A phenylalanine sits on a helix of our target, a tautomerase cis-CaaD-like domain-containing protein. With a valine and a second phenylalanine it forms a hydrophobic patch, bordered by polar and charged loops. Here a nanobody aimed at that site goes through trials of swaps, each compared with the best design so far, called the reference. All structures and binding effects come from computation rather than experiment.

The target sequence: MVQLVTVALHHRDHFSVGNARRVFDKQAYHWSIMIITSPGEAENVHSFDATDASHINPVTFRMNNPTMDWWFRSELDITPRRHEKLLGRIVIGEIPEDVSGEELGEFFQGIPLPVKNTDPQQSSVTWINDAIRALQEKGWAAEFDLDQFKAFAVSYADERMKGPEAEDPELKYFES

The starting nanobody: EVQLVESGGGLVQAGGSLRLSCVASGITISGSILAWYRQPPGNERDWVATINGDRTGYADSVKGRFTVSRDNAKNTLYLQMNSLEPEDTATYYCWDFRYQIWGQGTLVTVSS

Here is the predicted structure of the unmutated complex.
Amino acid sequence: MVQLVTVALHHRDHFSVGNARRVFDKQAYHWSIMIITSPGEAENVHSFDATDASHINPVTFRMNNPTMDWWFRSELDITPRRHEKLLGRIVIGEIPEDVSGEELGEFFQGIPLPVKNTDPQQSSVTWINDAIRALQEKGWAAEFDLDQFKAFAVSYADERMKGPEAEDPELKYFES
Amino acid sequence: EVQLVESGGGLVQAGGSLRLSCVASGITISGSILAWYRQPPGNERDWVATINGDRTGYADSVKGRFTVSRDNAKNTLYLQMNSLEPEDTATYYCWDFRYQIWGQGTLVTVSS
Repeated sequence: MVQLVTVALHHRDHFSVGNARRVFDKQAYHWSIMIITSPGEAENVHSFDATDASHINPVTFRMNNPTMDWWFRSELDITPRRHEKLLGRIVIGEIPEDVSGEELGEFFQGIPLPVKNTDPQQSSVTWINDAIRALQEKGWAAEFDLDQFKAFAVSYADERMKGPEAEDPELKYFES
Repeated sequence: EVQLVESGGGLVQAGGSLRLSCVASGITISGSILAWYRQPPGNERDWVATINGDRTGYADSVKGRFTVSRDNAKNTLYLQMNSLEPEDTATYYCWDFRYQIWGQGTLVTVSS
């Protein structure tokens, strides 16, 4: 059974709502890659993204990542429910069953991180573009227009923000 | 290092106007998503306005009265505040979306 390649959308609290959502555009949501390794009841995933996240360690009171440098985040063999802000996932392709989480980690780690202080400014969406291109080159994602996909994904996330009233499922296929 | 410094706050009567400035260093504002937030006394920080490329967006409470703009040559973000109301009394903060960096804030007090 193959592993499903998905783009996951996560809400960002007030950025994802109302007038703010419109002006923050695609960056109103957080974007990541999730690989579904065991679909169905006992779902297991790998999660990959580029992040600049920092926080103050509650024990040492030191700030993690105080210069806001981009870093590659890899989480292997987790449940999707660990990501409390996850809105949903869009299937874009398949990976052979025998490709390990460690091999996937090395693959995504090879994708260039966003570069600080550029014009235009780079972001996690920049990383997602490069990740999708790499997956397409590998034959693990379908060929499609990235701008069309991103418009679809934002619309899907907007629908998922409706909570119980949302008509789109948590897992949806992208067919171009 | 990225740094944002707000100025232009002060005391103003209701119906008056103020223009706030936020000078950025360490980033080029033409490529940034920049926002104004405000924190009324005893309350949480609220989103006020954002500029993202050619797009601008405003909280419903300030729409039509406040205008966000930028001067790329001066690397400065502005907030023009017109028809000020006592409810606009707050510390106003400049914020960069990418770096999630705040300025020190500038106090606006609107007297009735």

Residues are numbered sequentially along each chain, not by an antibody scheme. At the start, the nanobody's Ile33, Thr50, Trp95 and Phe97 surround that central phenylalanine, the target's Phe24. Of its three binding loops, CDR2 lies beside the target's Val23 and Asp25, while CDR1 and CDR3 reach the target loop running from Lys116 to Gln121.

## Tyrosine at 98

What does Arg98→Tyr do in CDR3? It is predicted to be strongly advantageous, and becomes the reference. Arginine forms a salt bridge with the target's Asp52 and lies against Trp70 and Gln121, while tyrosine keeps only the Gln121 contact. Those losses leave the gain unexplained.

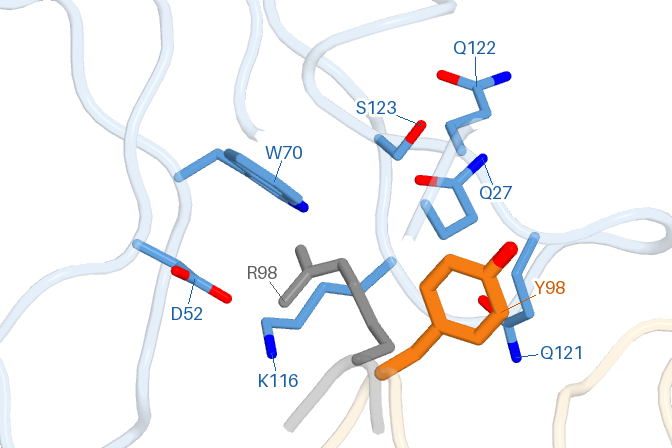
Arg98→Tyr, with the old side chain in gray, the new one in orange, and target residues including Asp52, Trp70 and Gln121 in blue. These views use one predicted model apiece and draw its polar contacts as dashes; only those that persist from model to model count as bonds in the text.

## An acid and a ring in CDR1

How does Gly26→Asp + Ser30→Phe fare? The pair is predicted to be severely damaging, with no reliable binding position. In the reference, Gly26's backbone hydrogen-bonds to the target's Asn117, and Ser30 to its Asp119. Phenylalanine has no hydroxyl to offer that acid, which may contribute.

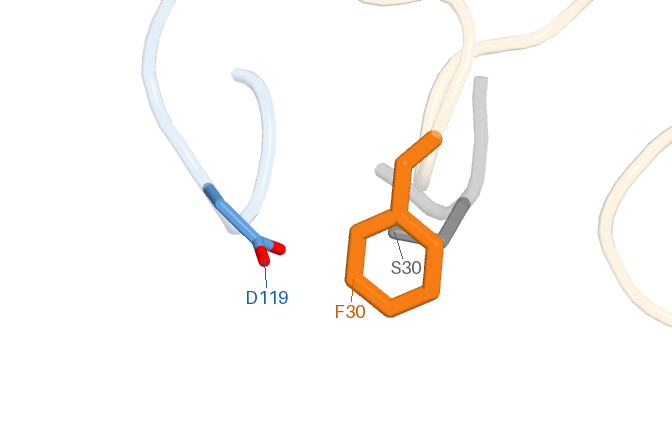
Ser30→Phe beside the target's Asp119.

## Lysine and phenylalanine in CDR3

Can CDR3 take Tyr98→Lys + Tyr99→Phe? Heavy damage is predicted, and the nanobody's placement becomes uncertain. The two tyrosines rest on the target's Gln121 and Lys116, respectively. One gives up its ring for a charge and the other loses its hydroxyl, but the effects cannot be separated.

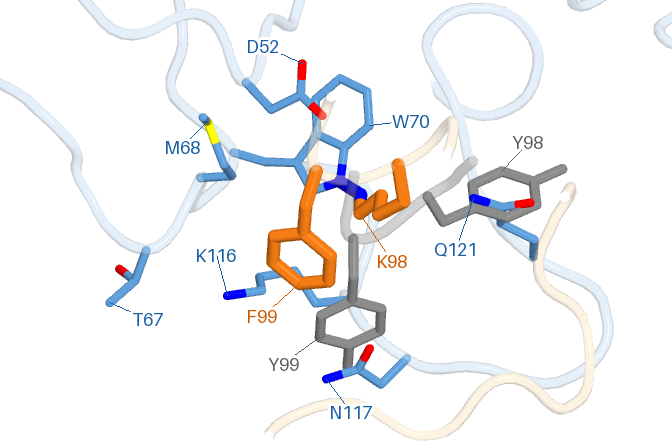
Tyr98→Lys + Tyr99→Phe near the target's Asp52, Lys116, Asn117 and Gln121.

## Changing sizes in CDR1

What about Gly31→Lys + Ile33→Val? This is predicted to be very damaging, and no convincing complex emerges. Gly31 makes a backbone-to-backbone hydrogen bond with the target's Gln121, and Ile33 touches its Phe24 and Gln27. Lysine might crowd the close backbone approach, while the shorter valine might loosen the packing.

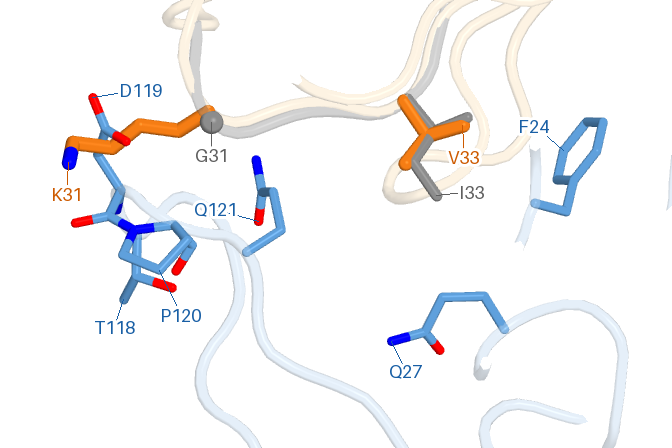
Gly31→Lys + Ile33→Val laid onto the reference pose, with the target's Phe24, Gln27 and Gln121.

## Glutamate at 97

What follows from Phe97→Glu + Tyr98→Thr? The swaps are predicted to be highly damaging, leaving no dependable pose. CDR3 loses two rings: Phe97, which sits against the target's Arg12, Phe15, Phe24 and Gln27, and Tyr98, against its Gln121. These particular replacements apparently fail to make up for that packing.

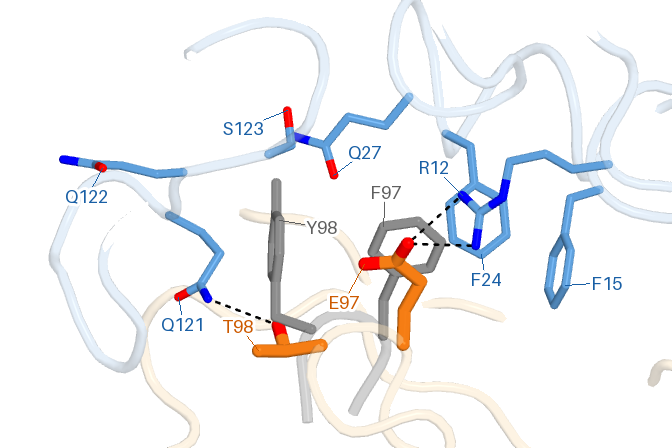
Phe97→Glu + Tyr98→Thr among the target's Arg12, Phe15, Phe24, Gln27 and Gln121.

## Tryptophan at 98

Does Tyr98→Trp + Tyr99→Gln help? No, it is predicted to be damaging. Tryptophan spreads beyond the target's Gln121 to Gln27, Gln122 and Ser123, and glutamine touches Asn117 as well as Lys116. However, the nanobody's Ser30 and Gly31 lose their hydrogen bonds, and Phe97 leaves the target's Phe15. The wider local contact may cost more elsewhere than it earns.

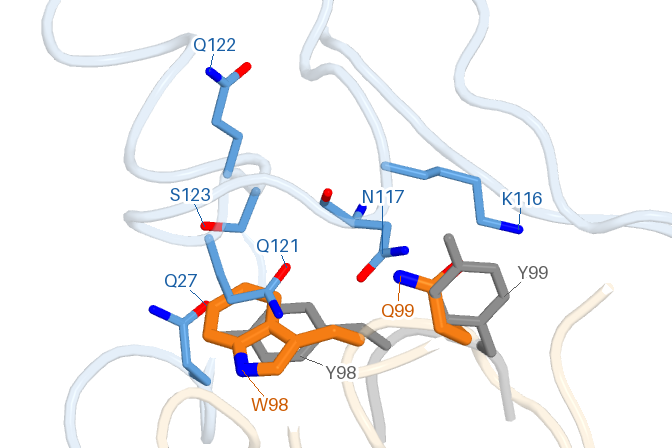
Tyr98→Trp + Tyr99→Gln with the target's Gln27, Lys116, Asn117 and Gln121 through Ser123.

## Valine and alanine

What happens with Ser32→Val + Tyr98→Ala? The prediction is that they are damaging. Valine leans on the target's Gln121, which serine only grazes. Alanine keeps its Gln121 contact and adds a backbone hydrogen bond to the target's Lys116, while the nanobody's Ile33 gains one to Gln121. These added contacts do not account for the setback.

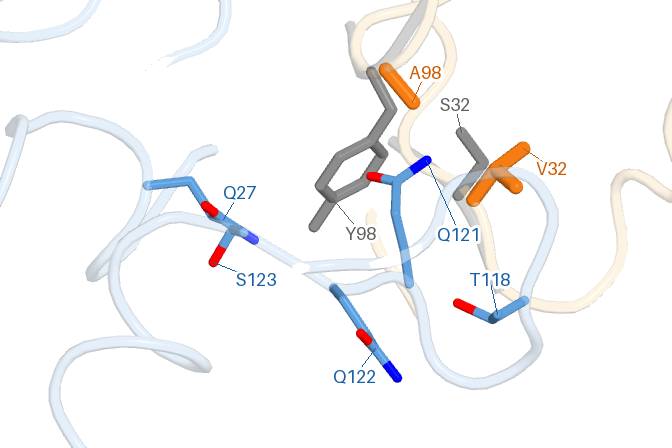
Ser32→Val + Tyr98→Ala around the target's Gln27, Thr118 and Gln121.

## Leucine at 57, arginine at 99

Is Gly57→Leu + Tyr99→Arg an improvement? It is predicted to be sharply damaging, and the complex cannot be placed with confidence. Gly57 in CDR2 just brushes the target's Val23, and Tyr99 rests on its Lys116. Added bulk at 57 or a positive charge near that lysine could be involved, but neither is tested alone.

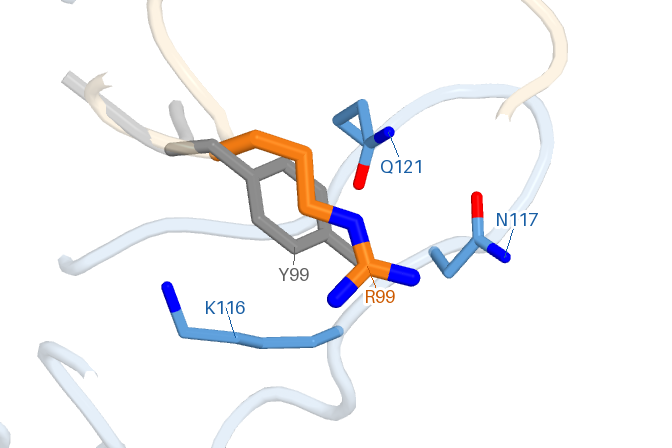
Tyr99→Arg overlaid on the reference pose, beside the target's Lys116, Asn117 and Gln121.

## Across CDR1 and CDR3

How does the design respond to Gly26→Asn + Thr28→Arg + Trp95→Ile + Tyr99→Leu? The set is predicted to be severely damaging, with no trustworthy pose. Gly26, Thr28 and Tyr99 all border the target's Lys116 loop, while Trp95 covers its Phe15 and Phe24. Isoleucine offers those rings much less surface, one plausible cause among several.

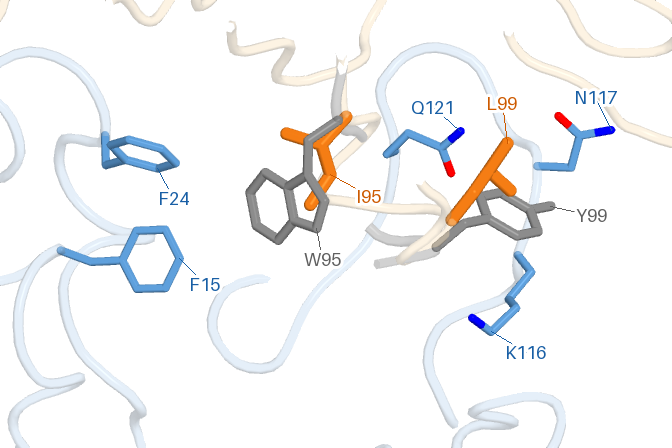
Trp95→Ile + Tyr99→Leu placed on the reference pose, with the target's Phe15, Phe24 and Lys116.

## Polar swaps in CDR2 and CDR3

What comes of Asn52→Gln + Gly57→Ser + Phe97→Tyr + Tyr98→Ser? Together they are predicted to be very damaging, and the binding geometry is unresolved. The nanobody's Asn52 hydrogen-bonds to the backbone of the target's Val23, a link that a longer amide might miss. Changed packing at 97 and 98 could matter just as much.

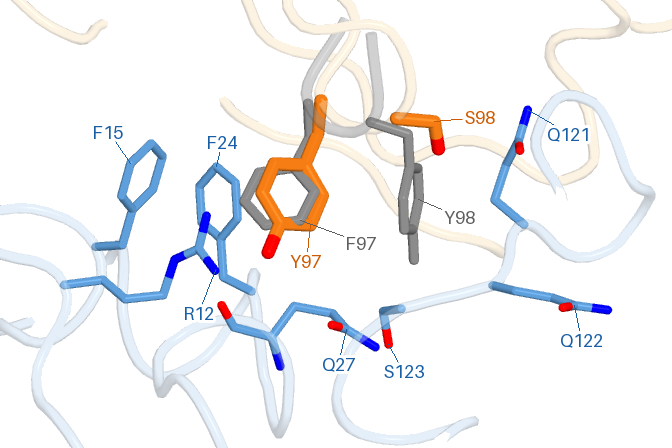
Phe97→Tyr + Tyr98→Ser laid onto the reference pose, near the target's Arg12, Phe15, Phe24 and Gln121.

## Proline in CDR1

Will the interface accept Gly26→Ser + Gly31→Pro + Thr50→Asn + Tyr99→Ile? Serious damage is predicted, without a credible pose. Proline restricts the backbone and lacks an amide hydrogen, so it could disturb Gly31's pairing with the target's Gln121. Asparagine also puts a more polar group where Thr50 meets the target's Val23 and Phe24.

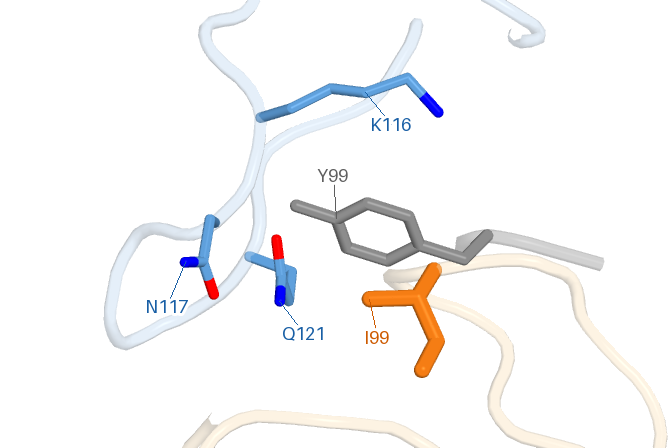
Tyr99→Ile superimposed on the reference pose, with the target's Lys116, Asn117 and Gln121.

## Shifting charge in CDR2

Where does Asn52→Asp + Arg55→Leu + Tyr98→Lys + Tyr99→Phe lead? It is predicted to be highly damaging, and no clear placement results. Leucine cannot make the salt bridge that Arg55 forms with the target's Asp25 in the starting design. Still, the same CDR3 pair fares badly alone, so the CDR2 swaps need not be responsible.

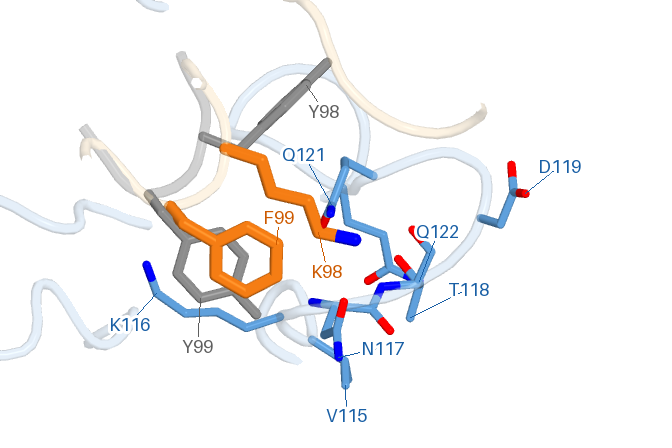
Tyr98→Lys + Tyr99→Phe overlaid on the reference pose, along the target's Val115 through Asp119 and Gln121.

## Neighboring arginines

What does Tyr99→Arg + Gln100→Arg bring? It is predicted to be advantageous, and both swaps join Tyr98 in the reference. Position 99 moves from the target's Lys116 to a hydrogen bond with Asn117. Where Gln100 hardly reaches the target, Arg100 forms a salt bridge with its Asp52 and lies against Met68, though close to the like-charged Arg12.

The nanobody's Trp47 and Tyr98 gain contacts with the target's His14 and Gln27, respectively, while its own Gly26, Ser30 and Gly31 lose hydrogen bonds. The salt bridge may help offset those losses. Arg99 also appears in the poor Leu57 variant, so its company seems to matter.

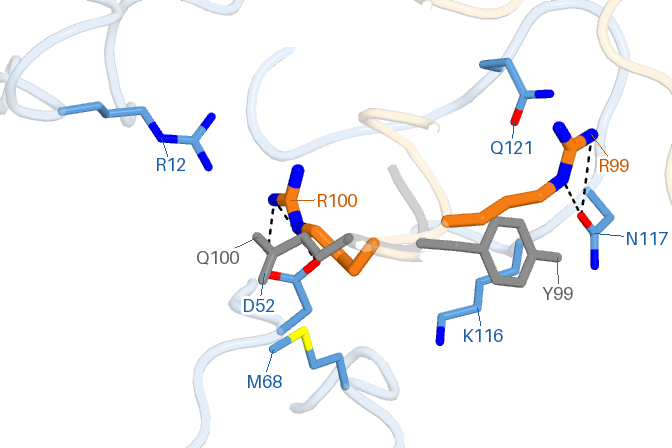
Tyr99→Arg + Gln100→Arg with the target's Arg12, Asp52, Met68 and Asn117.

## Glutamine at 55

Does Arg55→Gln make a difference? It is predicted to be tolerated, with essentially no change, and the reference keeps arginine. That CDR2 residue hydrogen-bonds to the backbone of the target's Arg22, whereas glutamine only skims Val23. The bond therefore seems to contribute little here.

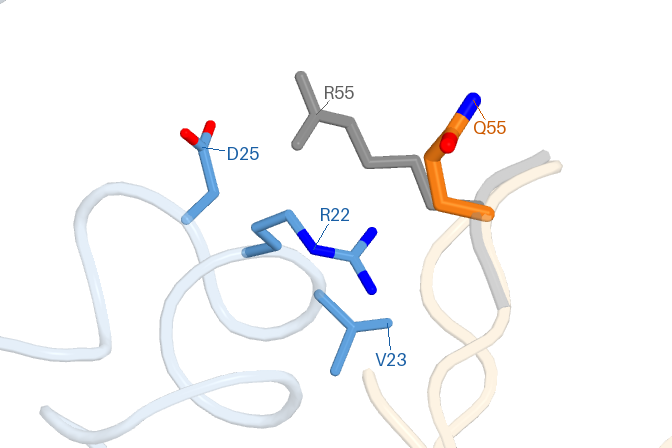
Arg55→Gln next to the target's Arg22, Val23 and Asp25.

## Aspartate at 97

How about Thr56→Val + Phe97→Asp + Tyr98→Lys + Arg99→Gln? The combination is predicted to be advantageous, and all four swaps enter the reference. Asp97 gives up the ring's contacts with the target's Phe15 and Gln27 but still touches Phe24, adding a salt bridge to Arg12 and a hydrogen bond to Gln121. Lys98 trades tyrosine's contacts with the target's Gln27 and Gln122 for a place along Asn117 and Gln121. Its backbone hydrogen-bonds to the target's Lys116 and Gln121, and it also bonds to the backbone of Thr118. Gln99 preserves the hydrogen bond to the target's Asn117, and position 56 remains marginal.

In the nanobody, Ser30 and Gly31 recover their hydrogen bonds and Ile33 gains one, while Tyr37 and Tyr58 lose theirs and Trp47 leaves the target's His14. Asp97 plausibly eases repulsion between the nanobody's Arg100 and the target's Arg12, but no single swap can be credited. Lys98 and Gln99 both appear in earlier losing variants.

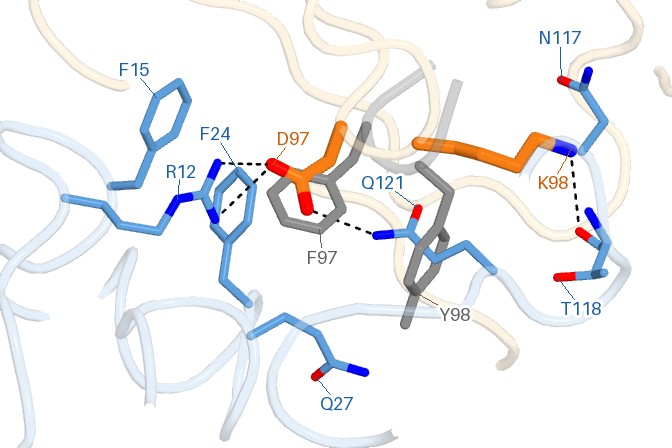
Phe97→Asp + Tyr98→Lys among the target's Arg12, Phe24, Asn117, Thr118 and Gln121.

## Leucine at 50, asparagine at 97

What is the effect of Thr50→Leu + Asp97→Asn? It is predicted to be strongly damaging, leaving the pose in doubt. Neutral asparagine cannot keep the salt bridge to the target's Arg12, and leucine may overfill threonine's place against Val23 and Phe24. Earlier references manage with uncharged Phe97, so charge may not be the whole story.

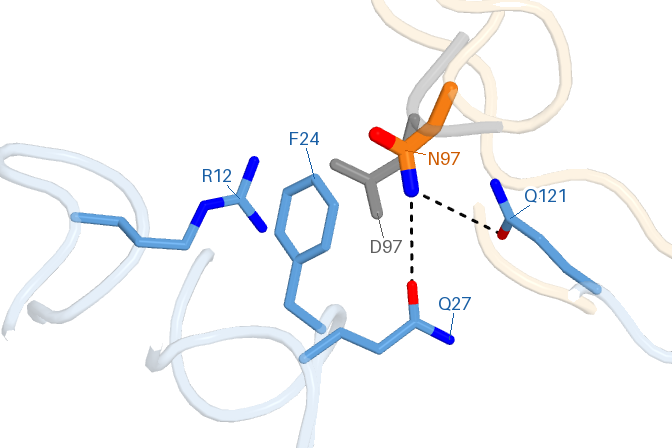
Asp97→Asn with the target's Arg12, Phe24, Gln27 and Gln121.

## Tyrosines in CDR1 and CDR2

How does Ser30→Asp + Ile33→Tyr + Arg55→Lys + Gly57→Tyr turn out? Severe damage is predicted, with no reliable arrangement of the partners. Aspartate puts a negative charge where serine hydrogen-bonds to the target's Asp119, inviting repulsion. The tyrosines might also crowd the target's Phe24 and Val23, while lysine retains the charge facing its Asp25.

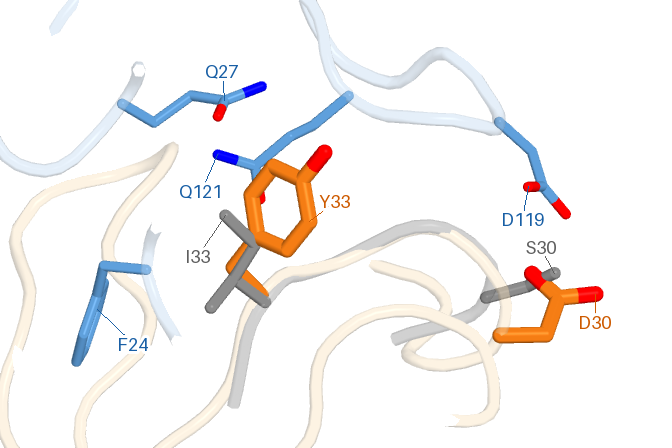
Ser30→Asp + Ile33→Tyr laid onto the reference pose, with the target's Phe24, Gln27, Asp119 and Gln121.

## What this target wants

The best design carries Thr56→Val + Phe97→Asp + Arg98→Lys + Tyr99→Gln + Gln100→Arg. It is predicted to be far better than the start, and its interface is modelled with confidence.

Its sequence: EVQLVESGGGLVQAGGSLRLSCVASGITISGSILAWYRQPPGNERDWVATINGDRVGYADSVKGRFTVSRDNAKNTLYLQMNSLEPEDTATYYCWDDKQRIWGQGTLVTVSS

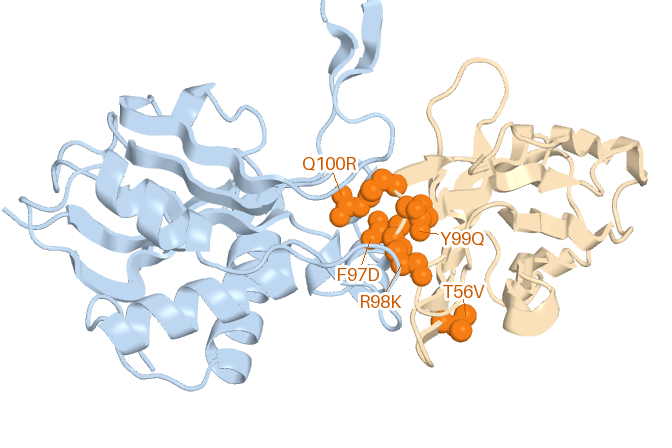
The final complex, with the target in pale blue, the nanobody in pale orange, and side chains that differ from the start as orange spheres.

The predictions favor a largely hydrophobic cover for the target's Phe15, Val23 and Phe24. The nanobody supplies it with aromatic Tyr37, Trp47, Trp95 and Trp102, and the more compact Ile33, Ala35 and Thr50. Beside that patch they favor complementary charges: aspartate at 97 for the target's Arg12, and arginine at 100 for its Asp52. Along the target's Lys116 to Gln121 loop they favor hydrogen bonds, from small Ser30 and Gly31, the backbones of Ile33 and Lys98, and a polar side chain at 99. Position 55 can do without its charge.

The predictions argue for caution with bulk at nanobody positions 30, 31 and 57, an acid facing the target's Asp119, and replacements for the nanobody's Ile33, Thr50 or Trp95, although each warning comes from combined swaps. They also favor choosing positions 97 to 100 as a set, since the same side chain can appear in a damaging combination and an advantageous one.